User: The target is a PTS EIIB type-1 domain-containing protein from Cellulomonas.

Target sequence: MDRDRGRGAVPRAARGTARGGGGGDVNDPGVSDEEIARALVALVGGVGNIEAVTSCAVRVRFVLRDFGAVDEDGVRGVPGVVMVARQAGQFQVVLGGRAIPVLRAVRGVLGA

Starting nanobody, numbered sequentially along the chain: EVQLVESGGGLVQAGGSLRLSCVASGITVGDHTLAWYRQPPGNERDWVATIVESLGIYADSVKGRFTVSRDNAKNTLYLQMNSLEPEDTATYYCWDKNSRIWGQGTLVTVSS

Here is the predicted structure of the unmutated complex.
């Protein structure tokens, strides 16, 4: 067992919080892309609030009817989410390497 | 009508534990996104934890110490709070994202 409690926090795609201790939180092995997708859909206001979803290599981008329905605190807490951004007409979720499989799962939740 | 009723607050020594309950009526807690928020004296309401789909997600300040859960048979949301610190002193509120209804709050005081 290592003794690193400074910077060696278990990574979440980007620089992590500098805390040791807390097992099971590095890309939680039990958290699937489907689980992440269902949580994100609910947290951005549900299927009815999503007009479109796309991705690039590292982010999933939501076009939403009502940004007021977004639970940003919740989205930031979802495993694998590095950060969020709002830009004209889009709510963007940075997921690193999980972006494309999570987009695929989101489209499954939306029925596309 | 949607009602959320919190209970379980009280006075506890630092390092102690409490479990908060939020009994719901007018909704099915298993079908909703539900959260705990807290308002420290003289401060704004801060997000604590959310249960969404299959996931519990947490603010960094409580991660590893607090656990959110629900019991669908009792239609109840829980917040287990361990390793309490004086900074956890606040009124804790249950919130249903889907209906946008707040509970009345339960006061937690952590003494040193």
């Amino acid at each position: 067992m290592d003794r690193d409690r400074g910077r060696g926090a278990v990574p979440r795609a980007a620089r992590g919080t500098a805390r040791g201790g807390g097992g099971g939180d590095v890309n939680d092995p039990g958290v699937s892309d489907e689980e992440i997708a269902r949580a994100l859909v609910a947290l951005v206001g549900g299927v009815g609030n999503i007009e479109a979803v796309t991705s690039c290599a590292v982010r999933v981008r939501f076009v939403l009817r009502d940004f007021g329905a977004v639970d940003e605190d919740g989205v930031r807490g979802v495993p694998g989410v590095v950060m969020v951004a709002r830009q004209a007409g889009q709510f963007q979720v940075v997921l690193g390497g999980r972006a494309i499989p999570v987009l695929r799962a989101v489209r499954g939740v939306l029925g596309a | 009508e949607v009602q959320l009723v919190e209970s379980g607050g009280g006075l506890v020594q630092a390092g102690g534990s409490l479990r908060l309950s939020c009994v719901a009526s007018g909704i099915t807690v298993g079908d909703h996104t539900l959260a705990w928020y807290r308002q420290p004296p003289g401060n704004e309401r801060d997000w604590v934890a959310t249960i969404v789909e299959s996931l519990g997600i947490y603010a960094d300040s409580v991660k590893g110490r607090f656990t959110v859960s629900r019991d669908n048979a009792k239609n109840t949301l829980y917040l287990q709070m361990n390793s309490l610190e004086p900074e956890d002193t606040a009124t804790y509120y249950c919130w249903d994202k889907n209906s946008r209804i707040w509970g009345q709050g339960t006061l937690v005081t952590v003494s040193s």

Model: All the structures and binding effects here are computed, not measured, and may be mistaken.

User: How is the thermodynamic favourability of binding affected by T33→S in the nanobody's CDR1?

Model: It is predicted to be essentially unaffected. The binder's T33 only grazes the target's A42 and L43, and serine, a methyl group smaller, still brushes A42. The pose shifts and the binder's L55 leaves target V31, but the methyl itself seems to matter little. The starting sequence remains the working design.

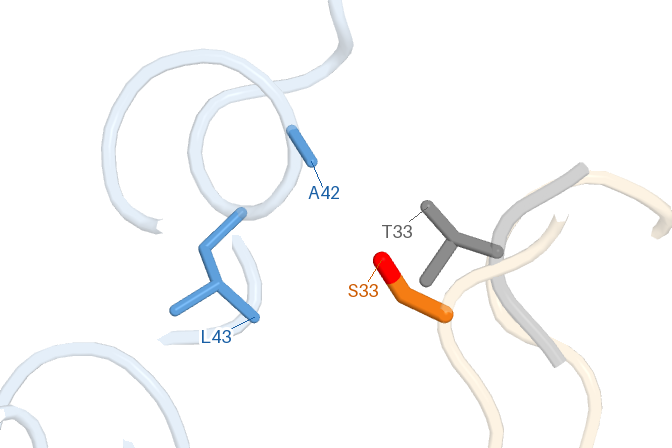
T33→S beside target A42 and L43, with the old side chain in gray, the new one in orange and target residues in blue. Throughout, dashed lines are the polar contacts of just the one model drawn; a bond that most other predictions lack is treated as absent in the text.

User: If S54→G were made in CDR2, would binding suffer?

Model: No, binding is actually predicted to improve. Glycine gives up the serine's hydrogen bond to target E35 and makes no steady contact itself. However, the pose shifts, and the binder's framework residue Y37 gains a hydrogen bond to target D73. A more flexible loop may allow that adjustment. S54→G enters the working design.

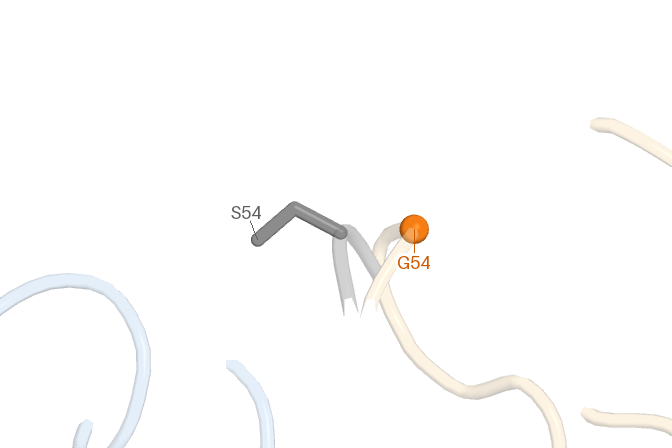
The S54→G site, with no target residue near enough to be drawn.

User: In what direction, if any, would I57→Q in CDR2 move binding?

Model: Sharply downward, by prediction. The binder's I57 rests against target G74, G77 and V78, at the end of a helix and the loop beyond it. With glutamine, no reliable binding arrangement emerges. Glycines leave a shallow surface that a hydrocarbon side chain can cover, and a polar amide probably suits it poorly. I57 stays.

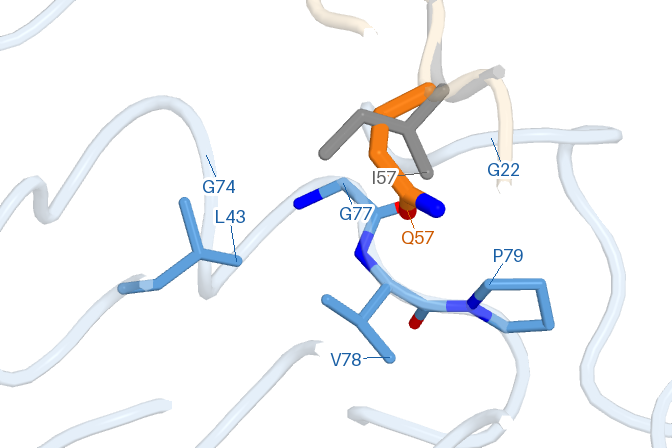
I57→Q with target L43, G74, G77 and V78.

User: Is V52→F, also in CDR2, tolerated without loss of affinity?

Model: No, a great deal of predicted affinity is lost. The binder's V52 sits against A39 and L43, which lie a turn apart on a target helix. The phenylalanine variant has no dependable placement, perhaps because the ring needs more room than this spot offers. The working design keeps valine.

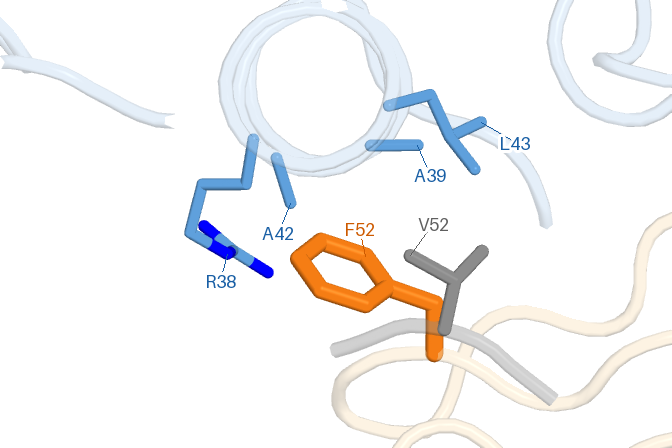
V52→F near target R38, A39, A42 and L43.

User: How would you describe the impact of R100→H in CDR3?

Model: Negative, according to the prediction. The binder's R100 hydrogen-bonds to the backbone of target G68. Histidine holds no lasting contact, and the pose moves. The shorter side chain probably cannot reach the backbone as arginine does, so R100 is retained.

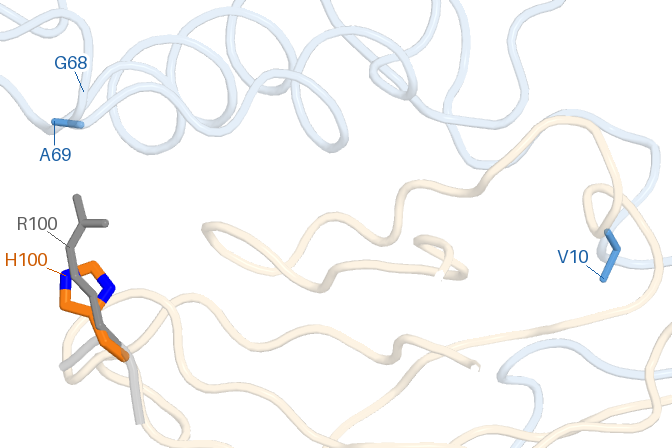
R100→H near target V10, G68 and A69.

User: What happens to the favourability of binding with Y58→V + W95→F?

Model: It goes down in the prediction. The binder's Y58, in CDR2, lightly touches target G20, while W95, in CDR3, leans on target P11. Neither smaller replacement keeps a steady contact, and the nanobody binds in a different pose. Lost aromatic surface could be responsible, but this round cannot divide the blame between the two. Neither is kept.

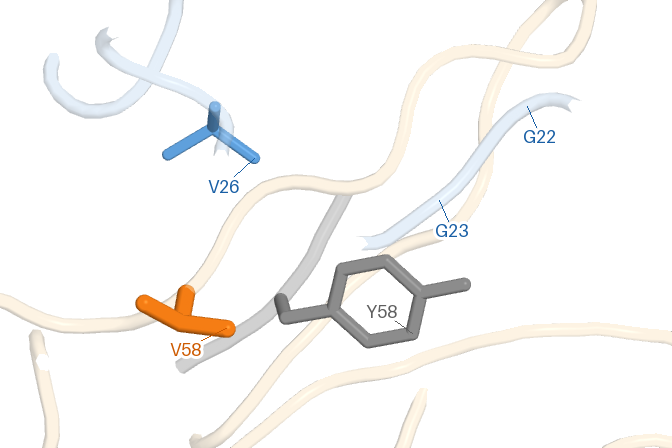
The Y58→V site of Y58→V + W95→F, with target G22, G23 and V26.

User: Would binding suffer if L55→Q were made in CDR2?

Model: Yes, it is expected to suffer badly. The binder's L55 makes a hydrophobic contact with V31 in a target loop, and the glutamine variant cannot be placed with any certainty. Glutamine is of broadly similar size, so its polar end is a plausible cause. The working design retains L55.

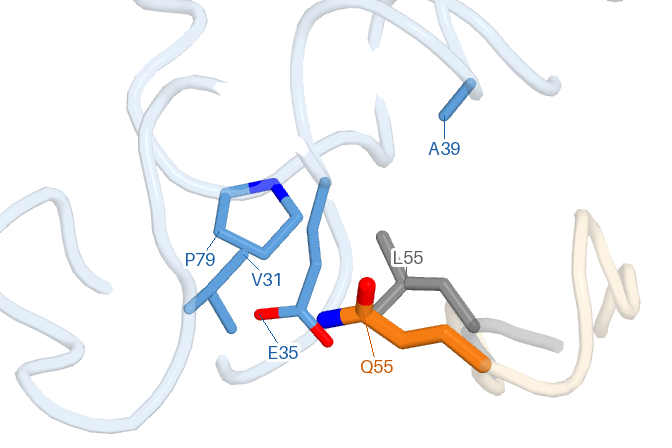
L55→Q with target V31, E35, A39 and P79.

User: Which way, if at all, would I57→M move binding?

Model: Steeply downward, in the model. Isoleucine covers target G74, G77 and V78, whereas methionine yields no trustworthy complex. Being hydrophobic is apparently not enough here: a longer, unbranched, more flexible chain may fit the shallow patch less well. The replacement is dropped.

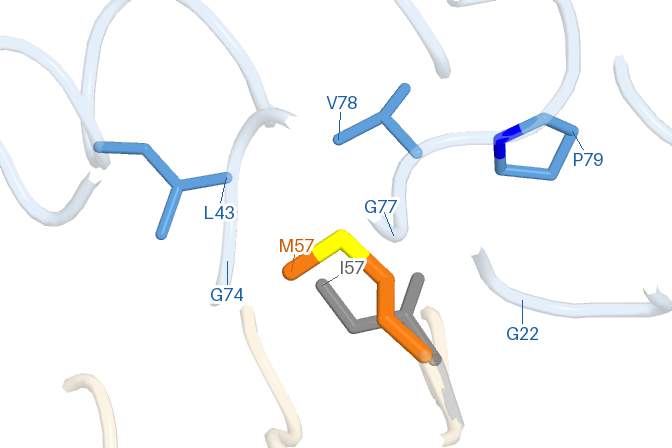
I57→M with target G74, G77, V78 and P79.

User: Is I57→L tolerated without loss of affinity?

Model: Yes, and predicted affinity even improves. Leucine meets the same target residues, G74, G77 and V78, and the binder's framework W47 picks up a contact with target A18. Leucine has isoleucine's size but branches one carbon farther from the backbone, which may give a closer fit. The working design now carries S54→G and I57→L.

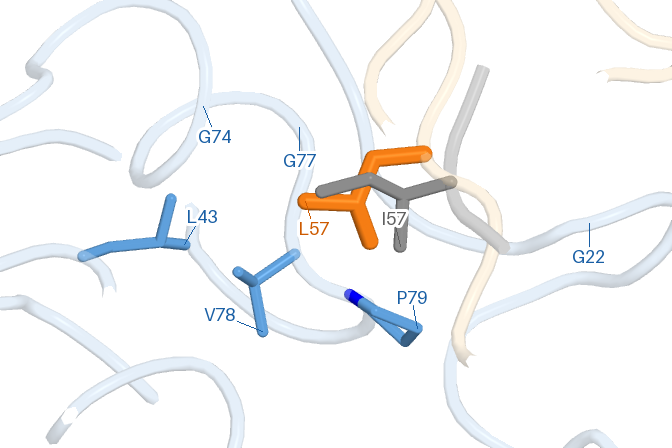
I57→L with target L43, G74, G77 and V78.

User: What is the impact of W95→F on its own?

Model: Strongly negative, the prediction suggests. In the current working design, the binder's W95 lies against target D71. Phenylalanine loses that contact, and the nanobody takes up another pose. Tryptophan's larger double ring may be needed to reach this target loop, so W95 stays.

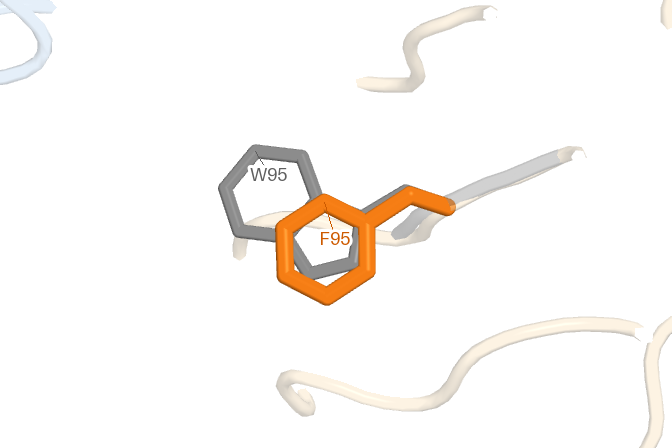
The W95→F site, with no target residue close enough to show.

User: How is the favourability of binding affected by L55→W + W95→I?

Model: It is computed to go down. Where the binder's L55 touches target V31, tryptophan spreads over V31, E35, I36, A39 and P79. Isoleucine at binder position 95, however, loses target D71.

As the pose shifts, the binder's T50 gains a hydrogen bond to target D71, and its K97 and R100 form salt bridges with target D71 and D66, respectively. Meanwhile, binder D46 loses its salt bridge to target R15, binder W47 leaves target G77, and binder K97 leaves target L43. The new contacts evidently do not make up for the losses, though neither replacement can be judged separately. The working design is unchanged.

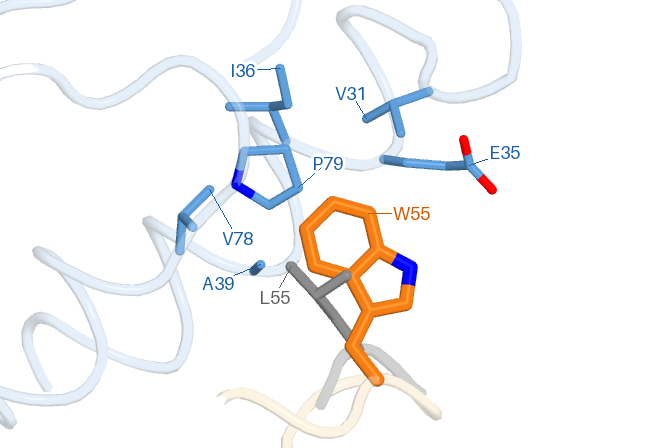
The L55→W site of L55→W + W95→I, with target V31, E35, I36, A39 and P79.

User: If E53→Q were made in CDR2, would binding suffer?

Model: Yes, predicted binding suffers greatly. The binder's E53 lies against target R38, while the glutamine ends up against target D71 in a different pose. The replacement keeps the shape but removes the negative charge, so attraction to the arginine may help orient the nanobody, even without a modelled salt bridge. E53 is kept.

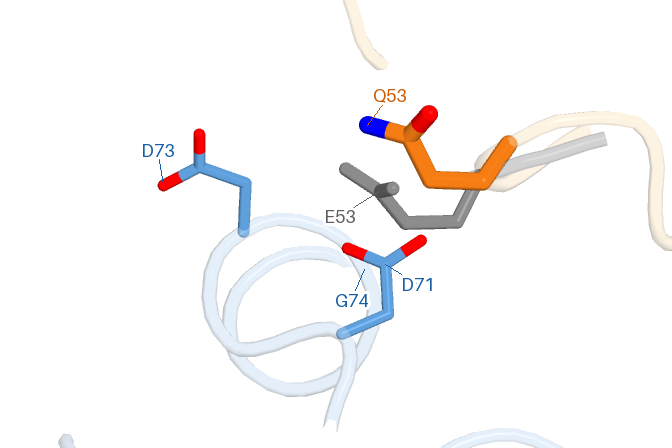
E53→Q with target D71, D73 and G74.

User: In what direction would V52→I move binding?

Model: Far downward, as modelled. Valine nestles against target A39 and L43, and isoleucine, only one carbon larger, leaves the complex without a credible arrangement. Together with the phenylalanine result, this suggests very little spare room against that helix. V52 remains.

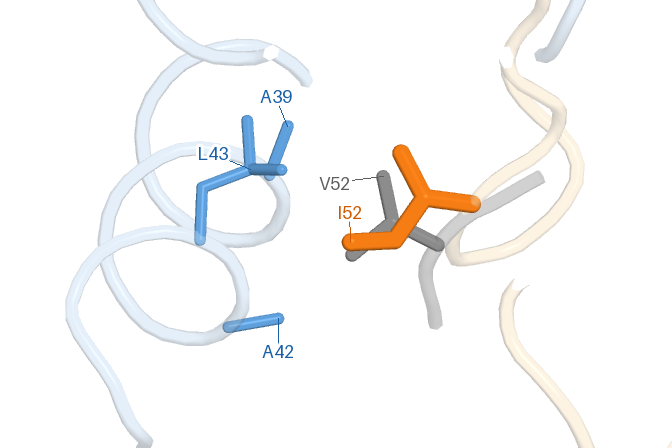
V52→I with target A39, A42 and L43.

User: Is L57→F tolerated without loss of affinity?

Model: No, predicted affinity drops heavily. Leucine's fit over target G74, G77 and V78 gives way to a complex too uncertain to interpret. A rigid, bulky ring probably cannot follow the surface as a compact aliphatic group does. The working design holds on to L57.

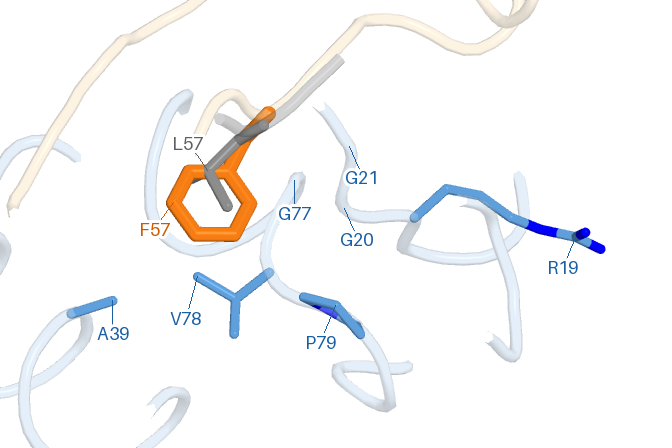
L57→F with target A39, G77, V78 and P79.

User: How would you describe the impact of G54→S + G56→A in CDR2?

Model: Positive, going by the prediction. Restoring the binder's S54 brings back its hydrogen bond to target E35, while position 56 has no steady target contact as either glycine or alanine. The binder's L55 now also reaches target E35 and A39, and its Y37 settles against target D73. Binder D46 and W47 lose their respective contacts with target R15 and A18.

Alanine may stiffen the loop in a useful shape, but it is not tested alone. Since removing S54 is favoured in an earlier round, the serine's value may depend on its neighbours. Both replacements join I57→L in the working design.

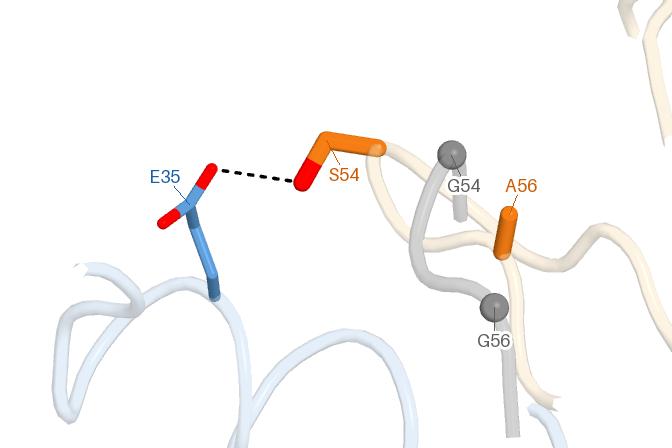
G54→S + G56→A with target E35.

User: What does L57→S do to the favourability of binding?

Model: It is predicted to fall a long way. Of leucine's target partners, G74, G77 and V78, serine keeps only G77. The pose shifts, and although binder E53 gains a contact with target A39, binder Y37 loses both its hydrogen bond and its packing with target D73, and binder W47 leaves target G77. A small polar residue seems unable to seat this part of the interface, so L57 stays.

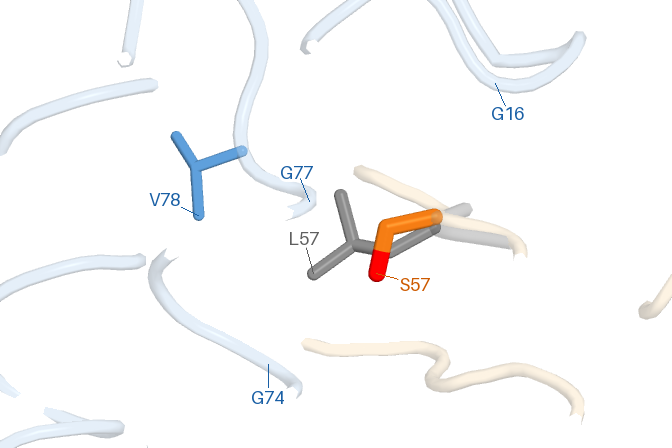
L57→S with target G16, G74, G77 and V78.

User: Would binding suffer with L57→F + S99→T?

Model: Yes, severely, by prediction. Phenylalanine adds target L43 and P79 to leucine's G74, G77 and V78. Yet the pose moves, the binder's S54 loses its hydrogen bond to target E35, and its L55 comes off target A39. Binder position 99, in CDR3, makes no steady contact either way. Because L57→F also fares very poorly alone, the ring is the likely cause, perhaps by displacing the rest of CDR2. Neither replacement is adopted.

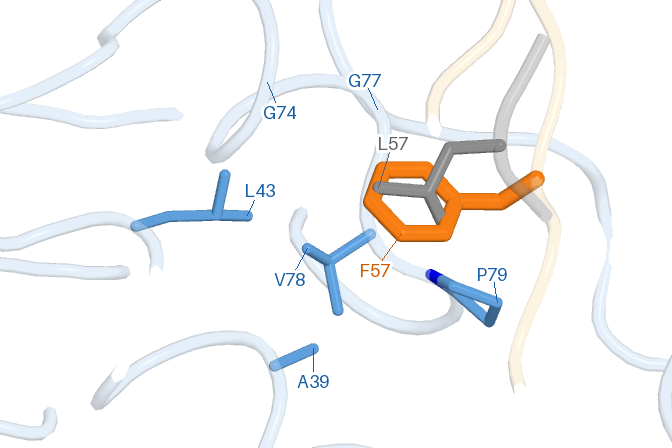
The L57→F site of L57→F + S99→T, with target L43, G74, G77, V78 and P79.

User: In what direction, if any, would K97→M in CDR3 move binding?

Model: In no clear direction; predicted binding stays about level. The binder's K97 lies along target L43 and D71 and hydrogen-bonds to the backbone of target A69. In a slightly altered pose, methionine keeps the packing and forgoes the hydrogen bond. The long carbon chain therefore seems to matter more than the charged tip. With no clear gain, the working design keeps K97.

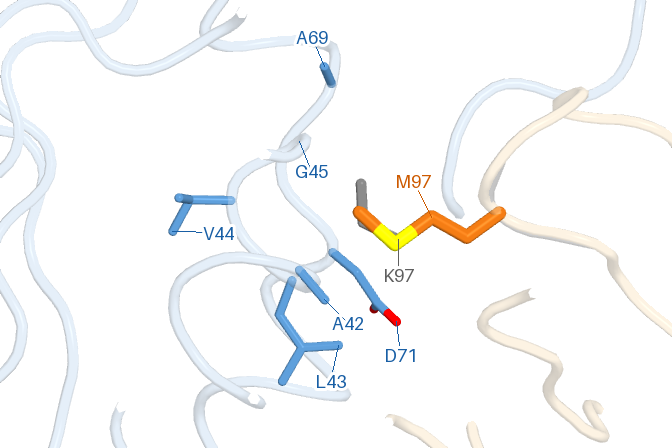
K97→M with target L43, A69 and D71.

User: Is L55→I tolerated without loss of affinity?

Model: No, the predicted loss is large. Isoleucine touches the same target residues as leucine, V31, E35 and A39, so the local contacts do not explain it. The pose does shift, with binder Y37 losing its packing against target D73 and binder W95 leaving target D71. Branching next to the backbone may reshape the loop and tilt the nanobody. L55 stays.

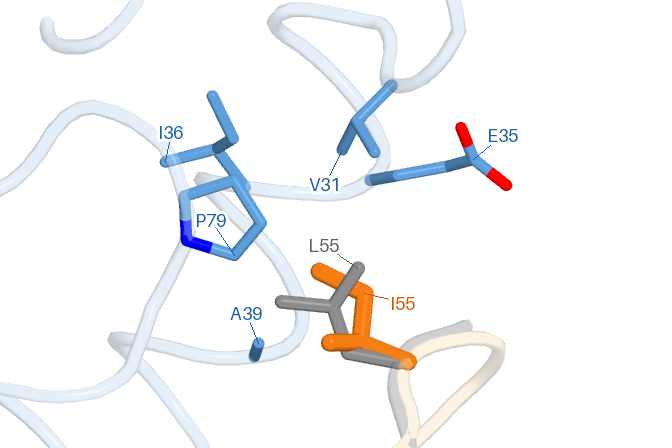
L55→I with target V31, E35, I36 and A39.

User: Which design is best overall, and what does this target want from a binder?

Model: The best is the working design from round 15, which differs from the start by G56→A + I57→L. It is predicted to bind far better than the starting nanobody, and its interface is modelled with confidence.

Final sequence: EVQLVESGGGLVQAGGSLRLSCVASGITVGDHTLAWYRQPPGNERDWVATIVESLALYADSVKGRFTVSRDNAKNTLYLQMNSLEPEDTATYYCWDKNSRIWGQGTLVTVSS

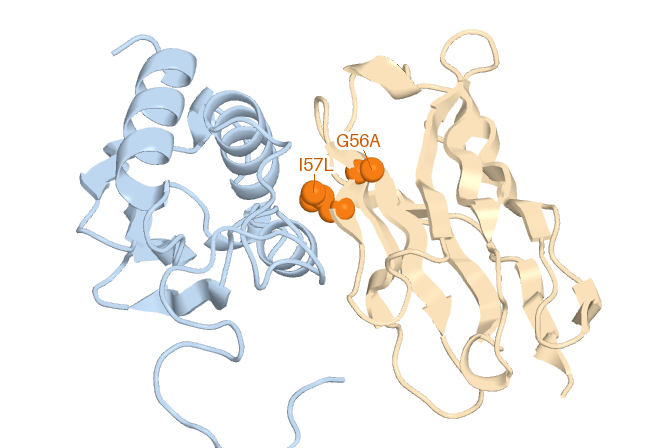
The whole final complex, with the target in pale blue, the binder in pale orange and the side chains that differ from the start as orange spheres.

The predictions favour a CDR2 with precisely shaped aliphatic side chains: V52 against target A39 and L43, L55 against target V31, E35 and A39, and L57 over target G74, G77 and V78. Among these, they favour an acidic E53 beside target R38, and S54 hydrogen-bonding to target E35 when paired with A56.

Beyond CDR2, the binder's Y37 and W47 cover target D73, with Y37 supplying a hydrogen bond and W47 also reaching G77. The models prefer the large ring of W95 against target D71, a long side chain such as lysine or methionine at binder position 97 across target L43 and D71, and arginine over histidine at position 100.

In the binder, the predictions argue against enlarging V52, neutralising E53, shrinking W95, putting glutamine or isoleucine at 55, or placing a polar, aromatic or long flexible side chain at 57. They favour an exact fit that preserves the whole pose over a larger residue that merely touches more of the target.